# Reshaping a nanobody against a putative viral endodeoxyribonuclease

An arginine stood on a loop at the edge of the binding site, beside a run of strands rich in tryptophan. The target was a putative endodeoxyribonuclease from a viral metagenome, possibly a single domain of it, and the binder was a nanobody. All structures and binding outcomes here came from a predictive model, and none was measured at the bench.

Target sequence: MTMNNRWATVFDLWVDGQPKGQPRPRATAINGRVRVYDSGTAEGWKAQIQLAVRPHIQPEPFRCPILLVVSYFLPRPQRLCRRKDPAGPIPHVGKPDLDNLNKALLDSLVACGLLADDRWVVALDAWKWWHRKGDGPGAHLRMSALVTEPVGDDALHGPDCGER

Starting nanobody: QVQLQQSGGGLVQAGGSLRLSCAASGRAFRYLVIGWFRQAPGKEREFVGGINGVLETTTYADSVRGRFTISRDDAKATVYLQMNSLKPEDTAVYYCATSANPFGKWIAENFGIWGQGTQVTVSS

Predicted structure:
Amino acid sequence: MTMNNRWATVFDLWVDGQPKGQPRPRATAINGRVRVYDSGTAEGWKAQIQLAVRPHIQPEPFRCPILLVVSYFLPRPQRLCRRKDPAGPIPHVGKPDLDNLNKALLDSLVACGLLADDRWVVALDAWKWWHRKGDGPGAHLRMSALVTEPVGDDALHGPDCGER
Amino acid sequence: QVQLQQSGGGLVQAGGSLRLSCAASGRAFRYLVIGWFRQAPGKEREFVGGINGVLETTTYADSVRGRFTISRDDAKATVYLQMNSLKPEDTAVYYCATSANPFGKWIAENFGIWGQGTQVTVSS
């Protein structure tokens, strides 16, 4: 059987909510011991990611090369809503940091069973924006997977009688 | 989940006009990068023009500049390709497609979701 590889779009969707970065663990000293805490501030956002991708979760997690493209649209402050300011999205220069946003995304995709491990993500194109005037926060997320398909039309289909 | 549904097309005499429509599902519409491509028999798909929802720009191939216009209706979640002054060489199957990458080149390989295609035939 001859096999061909191609990139196939698994989904292209919108995630509602305010994007949050994975919090850095907090450290505090109690009785000379360091204690590390996760503030949990990204958990609502991570749940929104999981809700949005749930229809695309397979019985087995993806274990193939993955391409992700994401634009995060963060809440736009009033100081950027003046008449002279652009109507469309503006590159976001502030917190949360892009790497923390990407970590929350990848952790969510692994945690919900979409990806087996984030090592499979071979490309991640990510942008961080203040959303357009009059809109609201969220993210535009596309995932593609490198899949292998048989070439030709003479392969037998289905055991015994075909199926779908 | 983004899906694209095309409408329009048909047969028209040279010099005539047609409008193609590309309706997108999903909440990301205002941020979509939507391109129009065409494929004549025996040729590769070629870029015609596109609209970038993130950068709020439009781009046209040189062969159609000044004759074709792309517009967007946010309320209907629809992108239009208005084709005027049609020539026989515009005969092709026209496709709309979308990409999540606001900085990608206008080549078919960068587009992951495609409409079903519609035939445009321009008779002499």

Numbering runs sequentially along each chain, without an antibody scheme. Every replacement was in the nanobody, and each variant was compared with the working design, the best one up to that point.

## 1. p.Tyr31Phe, p.Leu32Ala and p.Ala100Pro

In CDR1, Tyr31 lay against target Trp14, Phe73, Pro89, Arg132 and Asp135, hydrogen bonding to the last, while Leu32 grazed target His140. Ala100 in CDR3 rested on target Val69 and Arg142. The predicted effect was strongly negative, and the variant could not be placed reliably. The lost hydroxyl, shorter side chain or stiffer backbone could each have contributed.

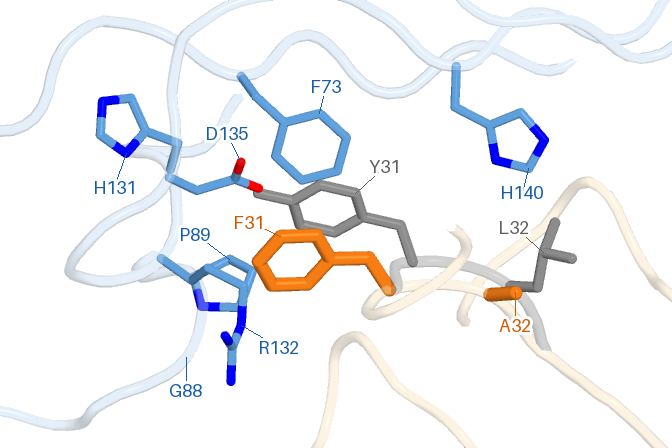
Replacements p.Tyr31Phe and p.Leu32Ala laid onto the earlier pose near target Phe73, Asp135 and His140, with old side chains gray, new ones orange and target residues blue. Throughout, dashed lines are the polar contacts of just the one model drawn; the description keeps to bonds found in a majority of the models.

## 2. p.Ile113Leu

Ile113 of CDR3 sat against target Thr9 and Asp12. Its isomer leucine was expected to hurt badly, and no dependable pose emerged. Isoleucine branches closer to the backbone, so shape may have mattered more than hydrophobicity alone.

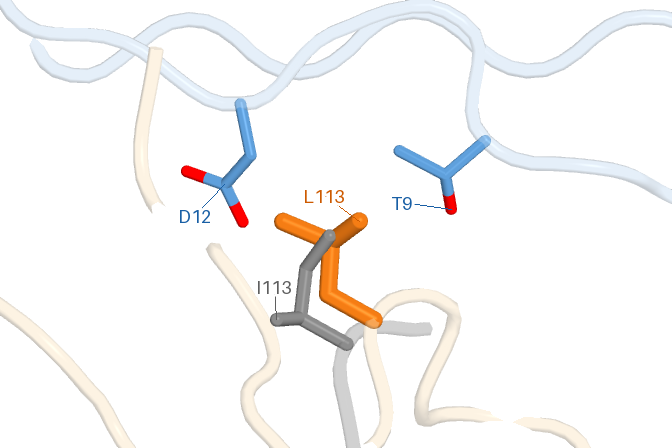
Replacement p.Ile113Leu beside target Thr9 and Asp12.

## 3. p.Arg30Lys

Arg30 in CDR1 formed a salt bridge with target Asp135 and leaned on the like-charged target Arg132. Lysine was predicted to be neutral and was not adopted. It still touched Arg132 but lost the bridge, while the binder's Glu56 gained contact with target Gly88. The bridge was apparently dispensable.

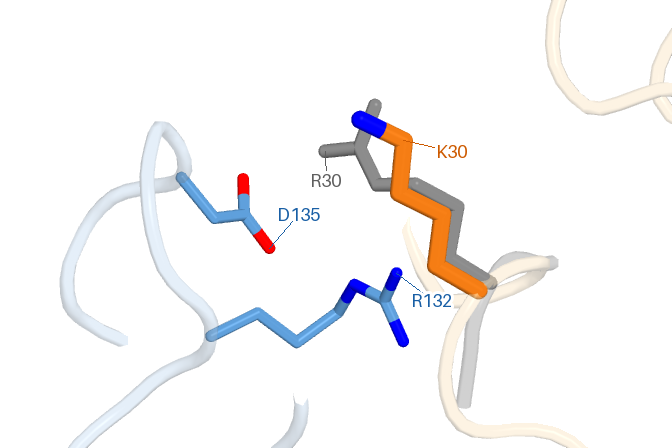
Replacement p.Arg30Lys with target Arg132 and Asp135.

## 4. p.Gly112Gln

The backbone of Gly112 in CDR3 hydrogen bonded to target Thr9. By the model, the glutamine variant was far less likely to bind, and its placement was uncertain. This spot may have needed glycine's small size or backbone freedom.

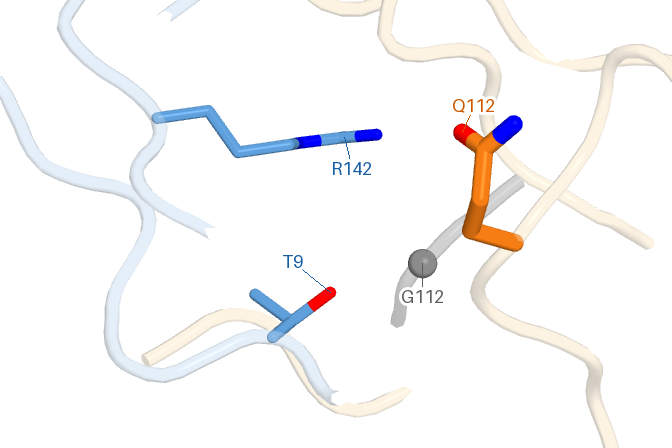
Replacement p.Gly112Gln near target Thr9 and Arg142.

## 5. p.Arg30Lys, p.Tyr31Leu and p.Val33Ile

Arg30 and Tyr31 both bonded to target Asp135, with the tyrosine also nestled among target Trp14, Phe73, Pro89 and Arg132. Val33, also in CDR1, had no stable contact. This variant was a better predicted binder and became the working design.

Both bonds to Asp135 disappeared. Leu31 kept the tyrosine's other neighbours and added target His131, while Ile33 still made no lasting contact. Binder Val54 gained target Pro89, binder Pro102 gained target Trp129, and binder Ala28 lost target His140. Leucine plausibly suited this largely nonpolar patch, but no replacement could be credited alone.

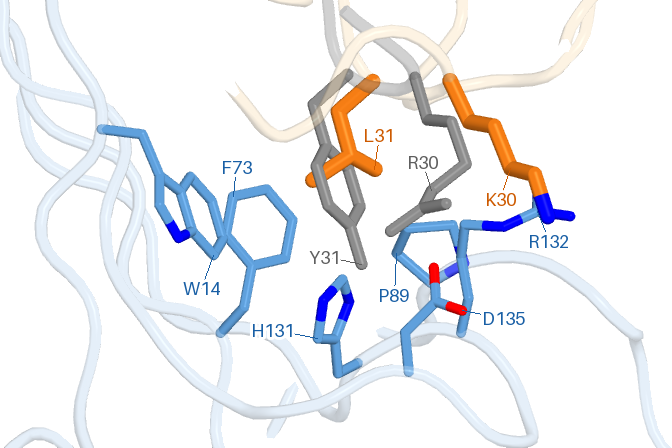
Replacements p.Tyr31Leu and p.Arg30Lys among target Trp14, Phe73, Pro89, His131, Arg132 and Asp135.

## 6. p.Leu31Phe

Leu31 contacted target Trp14, Phe73, Pro89, His131 and Arg132. Phenylalanine was predicted to be highly deleterious, leaving no trustworthy pose. Size alone was an unlikely cause, since tyrosine had fitted. Perhaps a rigid ring was tolerated only with a hydroxyl to bond target Asp135.

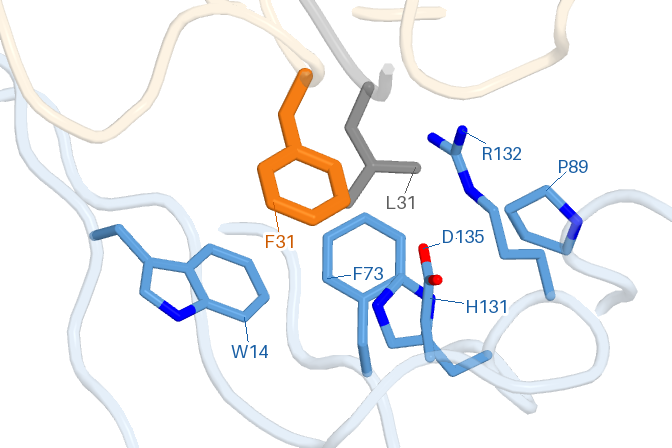
Replacement p.Leu31Phe near target Trp14, Phe73, Pro89 and His131.

## 7. p.Leu55Ala

Leu55 in CDR2 only brushed target Trp129. Shortening it gave a much poorer predicted binder. Ala55 made no stable contact, and in CDR3, Ala100 traded target Arg142 for His140 while Asn101 gained a hydrogen bond to target Asp125. The leucine may have helped position the binding loops.

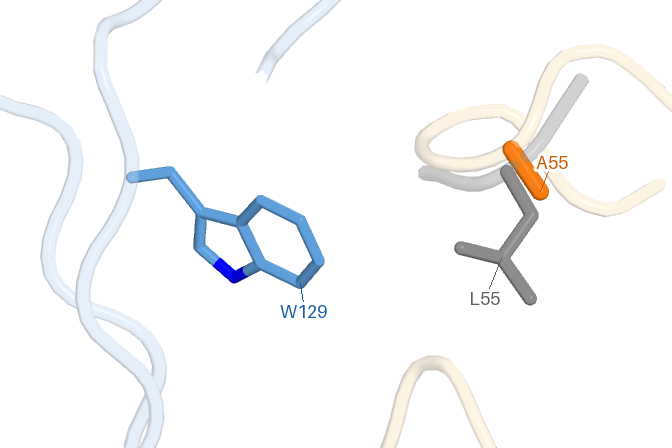
Replacement p.Leu55Ala beside target Trp129.

## 8. p.Glu56Leu, p.Thr98Lys and p.Ala100Thr

Glu56 in CDR2 formed a salt bridge with target Arg132. In CDR3, Thr98 lightly touched target Asp12 and Arg142, and Ala100 lay on target Val69 and Arg142. Together the replacements were expected to hurt severely, and no convincing complex formed. Losing the acid, putting lysine near Arg142 or crowding Val69 were all possible causes.

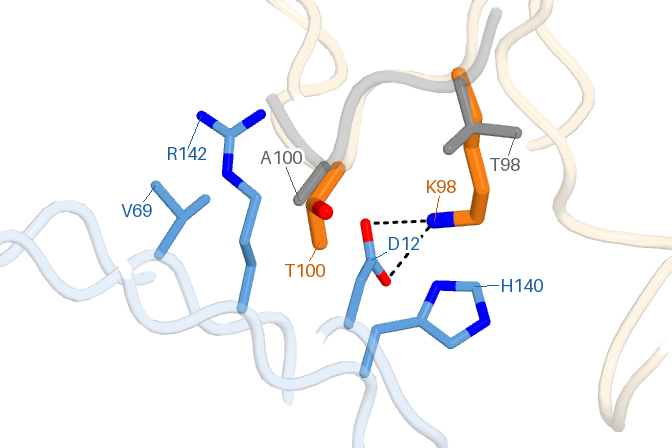
Replacements p.Ala100Thr and p.Thr98Lys near target Asp12, Val69, His140 and Arg142.

## 9. p.Val54Ile, p.Glu56Arg and p.Gly112Ser

Val54 in CDR2 rested on target Pro89 and Trp129, Glu56 paired with target Arg132, and Gly112 bonded to target Thr9. The predicted effect was sharply negative, with no reliable pose. Arg56 might have repelled Arg132, though the other replacements also added bulk at contact points.

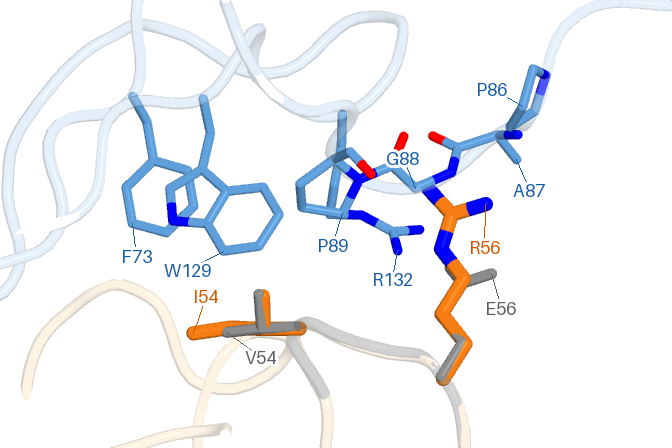
Replacements p.Val54Ile and p.Glu56Arg laid onto the earlier pose near target Pro89, Trp129 and Arg132.

## 10. p.Lys30Ser, p.Ile33Thr and p.Ala100Ser

Lys30 leaned on target Arg132, Ile33 had no lasting contact, and Ala100 met target Val69 and Arg142. The model judged this variant much less likely to bind and could not settle its position. Each replacement introduced a small hydroxyl-bearing side chain, possibly at the expense of nonpolar packing, but their effects could not be separated.

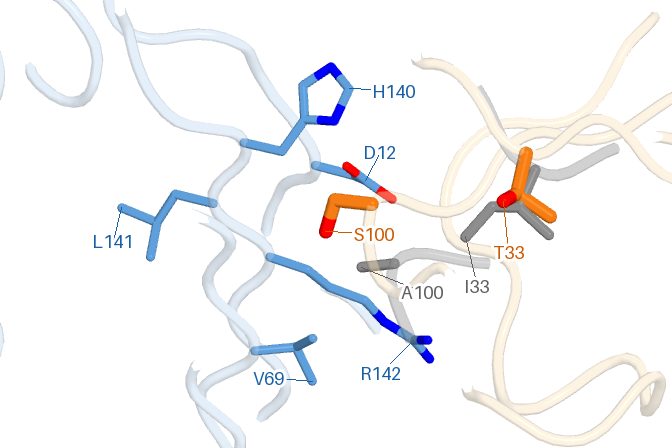
Replacements p.Ala100Ser and p.Ile33Thr with target Val69, His140 and Arg142.

## 11. p.Ile113Ser

Ile113 lay against the target strand bearing Thr9 and Asp12. Serine was predicted to be strongly deleterious, and the pose was uncertain. Taken with the leucine result, this suggested a need for both isoleucine's bulk and its branching.

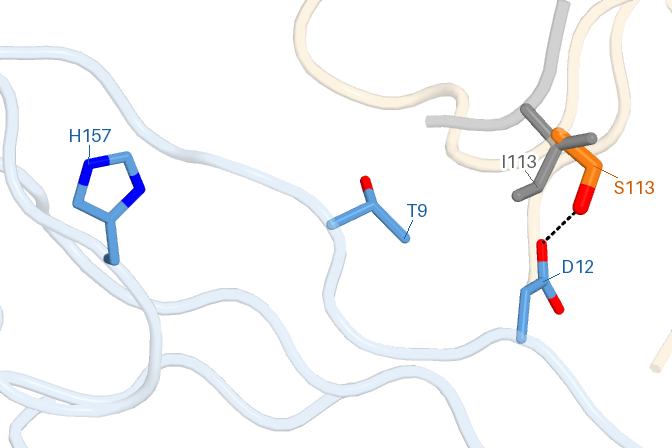
Replacement p.Ile113Ser near target Thr9 and Asp12.

## 12. p.Ser99Ile

Ser99 in CDR3 made glancing contact with target His140 and Arg142. Isoleucine was expected to help greatly, and this variant became the working design. Ile99 merely grazed Arg142, so its contacts did not explain the gain. It may have steadied CDR3 from within.

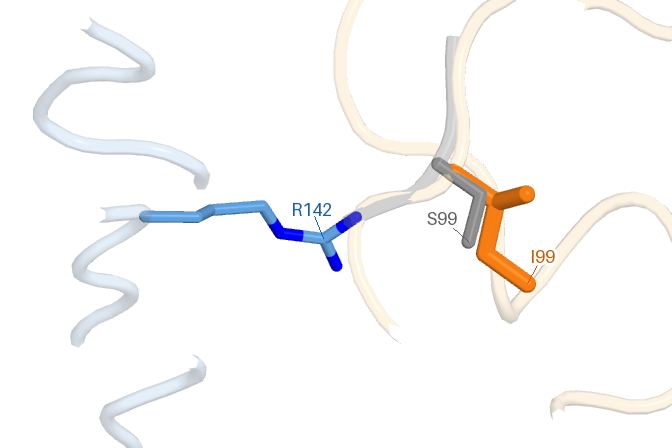
Replacement p.Ser99Ile beside target Arg142.

## 13. p.Glu56Tyr

Besides its salt bridge to target Arg132, Glu56 now touched target Gly88 and hydrogen bonded to its backbone. Tyrosine made a poorer predicted binder. It lay against target Gly88 and Pro89 and bonded to both backbones, but the bridge was gone. The charge pair probably outweighed the added contact, consistent with the other variants that removed this acid.

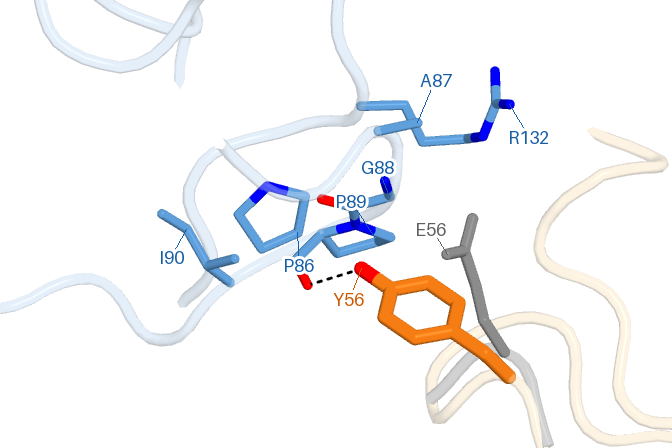
Replacement p.Glu56Tyr with target Gly88, Pro89 and Arg132.

## 14. p.Ile99Pro

Ile99 had only slight contact with target Arg142. With proline, the predicted effect was heavily negative and no credible pose remained. Proline restricts the backbone and lacks an amide hydrogen, so it may have distorted CDR3 where serine and isoleucine did not.

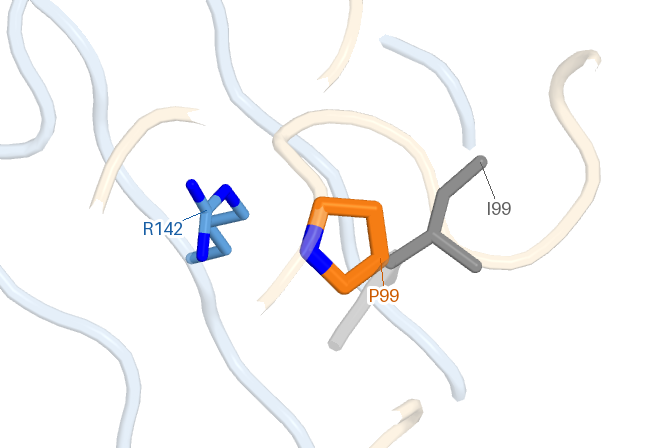
Replacement p.Ile99Pro near target Arg142.

## 15. p.Val54Leu

Val54 sat against target Pro89 and Trp129. Leucine was expected to hurt. It kept Trp129 but exchanged Pro89 for target Phe73, suggesting that compact valine fitted better between strand and loop.

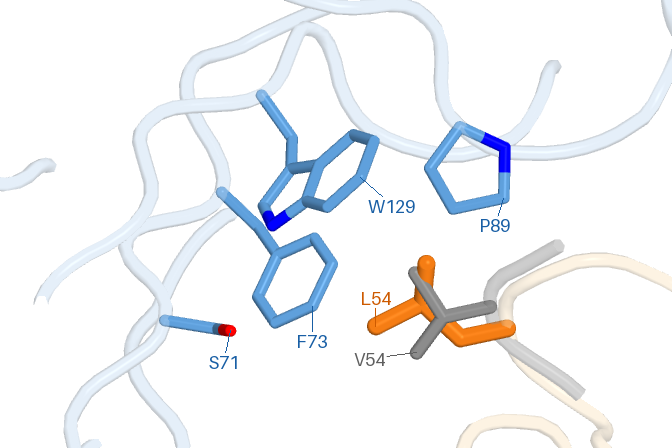
Replacement p.Val54Leu among target Phe73, Pro89 and Trp129.

## 16. p.Pro102Ala

Pro102 in CDR3 lay on target Trp127 and Trp129. The alanine variant was far less likely to bind, by the model, and had no well-defined pose. Proline's ring probably both stacked on the tryptophans and held the loop in shape.

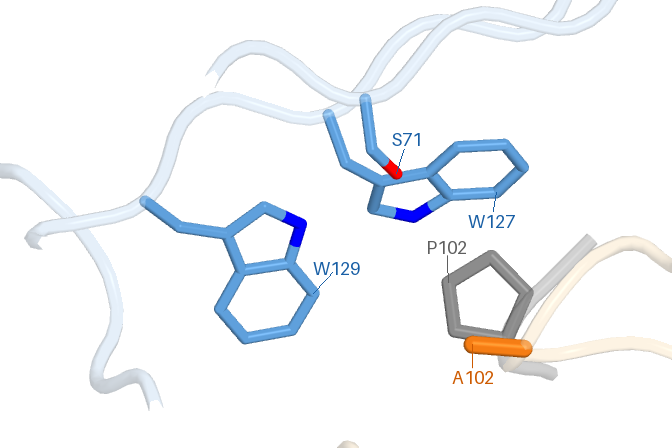
Replacement p.Pro102Ala laid onto the earlier pose beside target Trp127 and Trp129.

## The resulting design

Variant 12 was the best overall, carrying p.Arg30Lys, p.Tyr31Leu, p.Val33Ile and p.Ser99Ile. It was a far better predicted binder than the starting nanobody, with a confidently modelled interface.

Final nanobody: QVQLQQSGGGLVQAGGSLRLSCAASGRAFKLLIIGWFRQAPGKEREFVGGINGVLETTTYADSVRGRFTISRDDAKATVYLQMNSLKPEDTAVYYCATIANPFGKWIAENFGIWGQGTQVTVSS

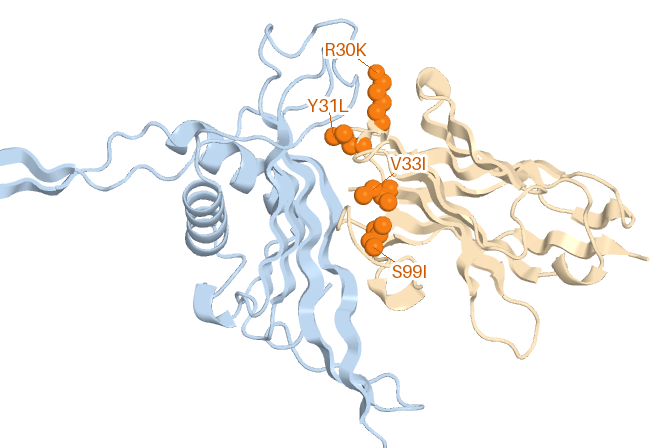
The whole final complex, with the target pale blue, the binder pale orange and side chains that differ from the start shown as orange spheres.

## What the target wanted

The predictions favored closely fitted nonpolar side chains on the target's aromatic surface: Leu31 against target Trp14, Phe73 and Pro89, Val54 against target Pro89 and Trp129, and Pro102 on target Trp127 and Trp129. They also favored an acid at binder position 56, facing target Arg132, and Gly112 and Ile113 along the target's first strand. Binder Leu55 and Ile99 mattered despite scant contact, whereas bonds to target Asp135 appeared expendable.

Binder Gln1 and Val2 bonded to target Asp12, Arg27 paired with target Asp16, and Asn101 and Phe103 lay on the tryptophans, but none was varied. Binder Ala100 was replaced only in combinations, so its need to stay alanine remained unproven.

In the binder, the predictions argued against phenylalanine at 31, leucine at 54, proline at 99, trimming 55 or 102, removing the charge at 56 and adding a side chain at 112. At 113, even leucine was disfavored.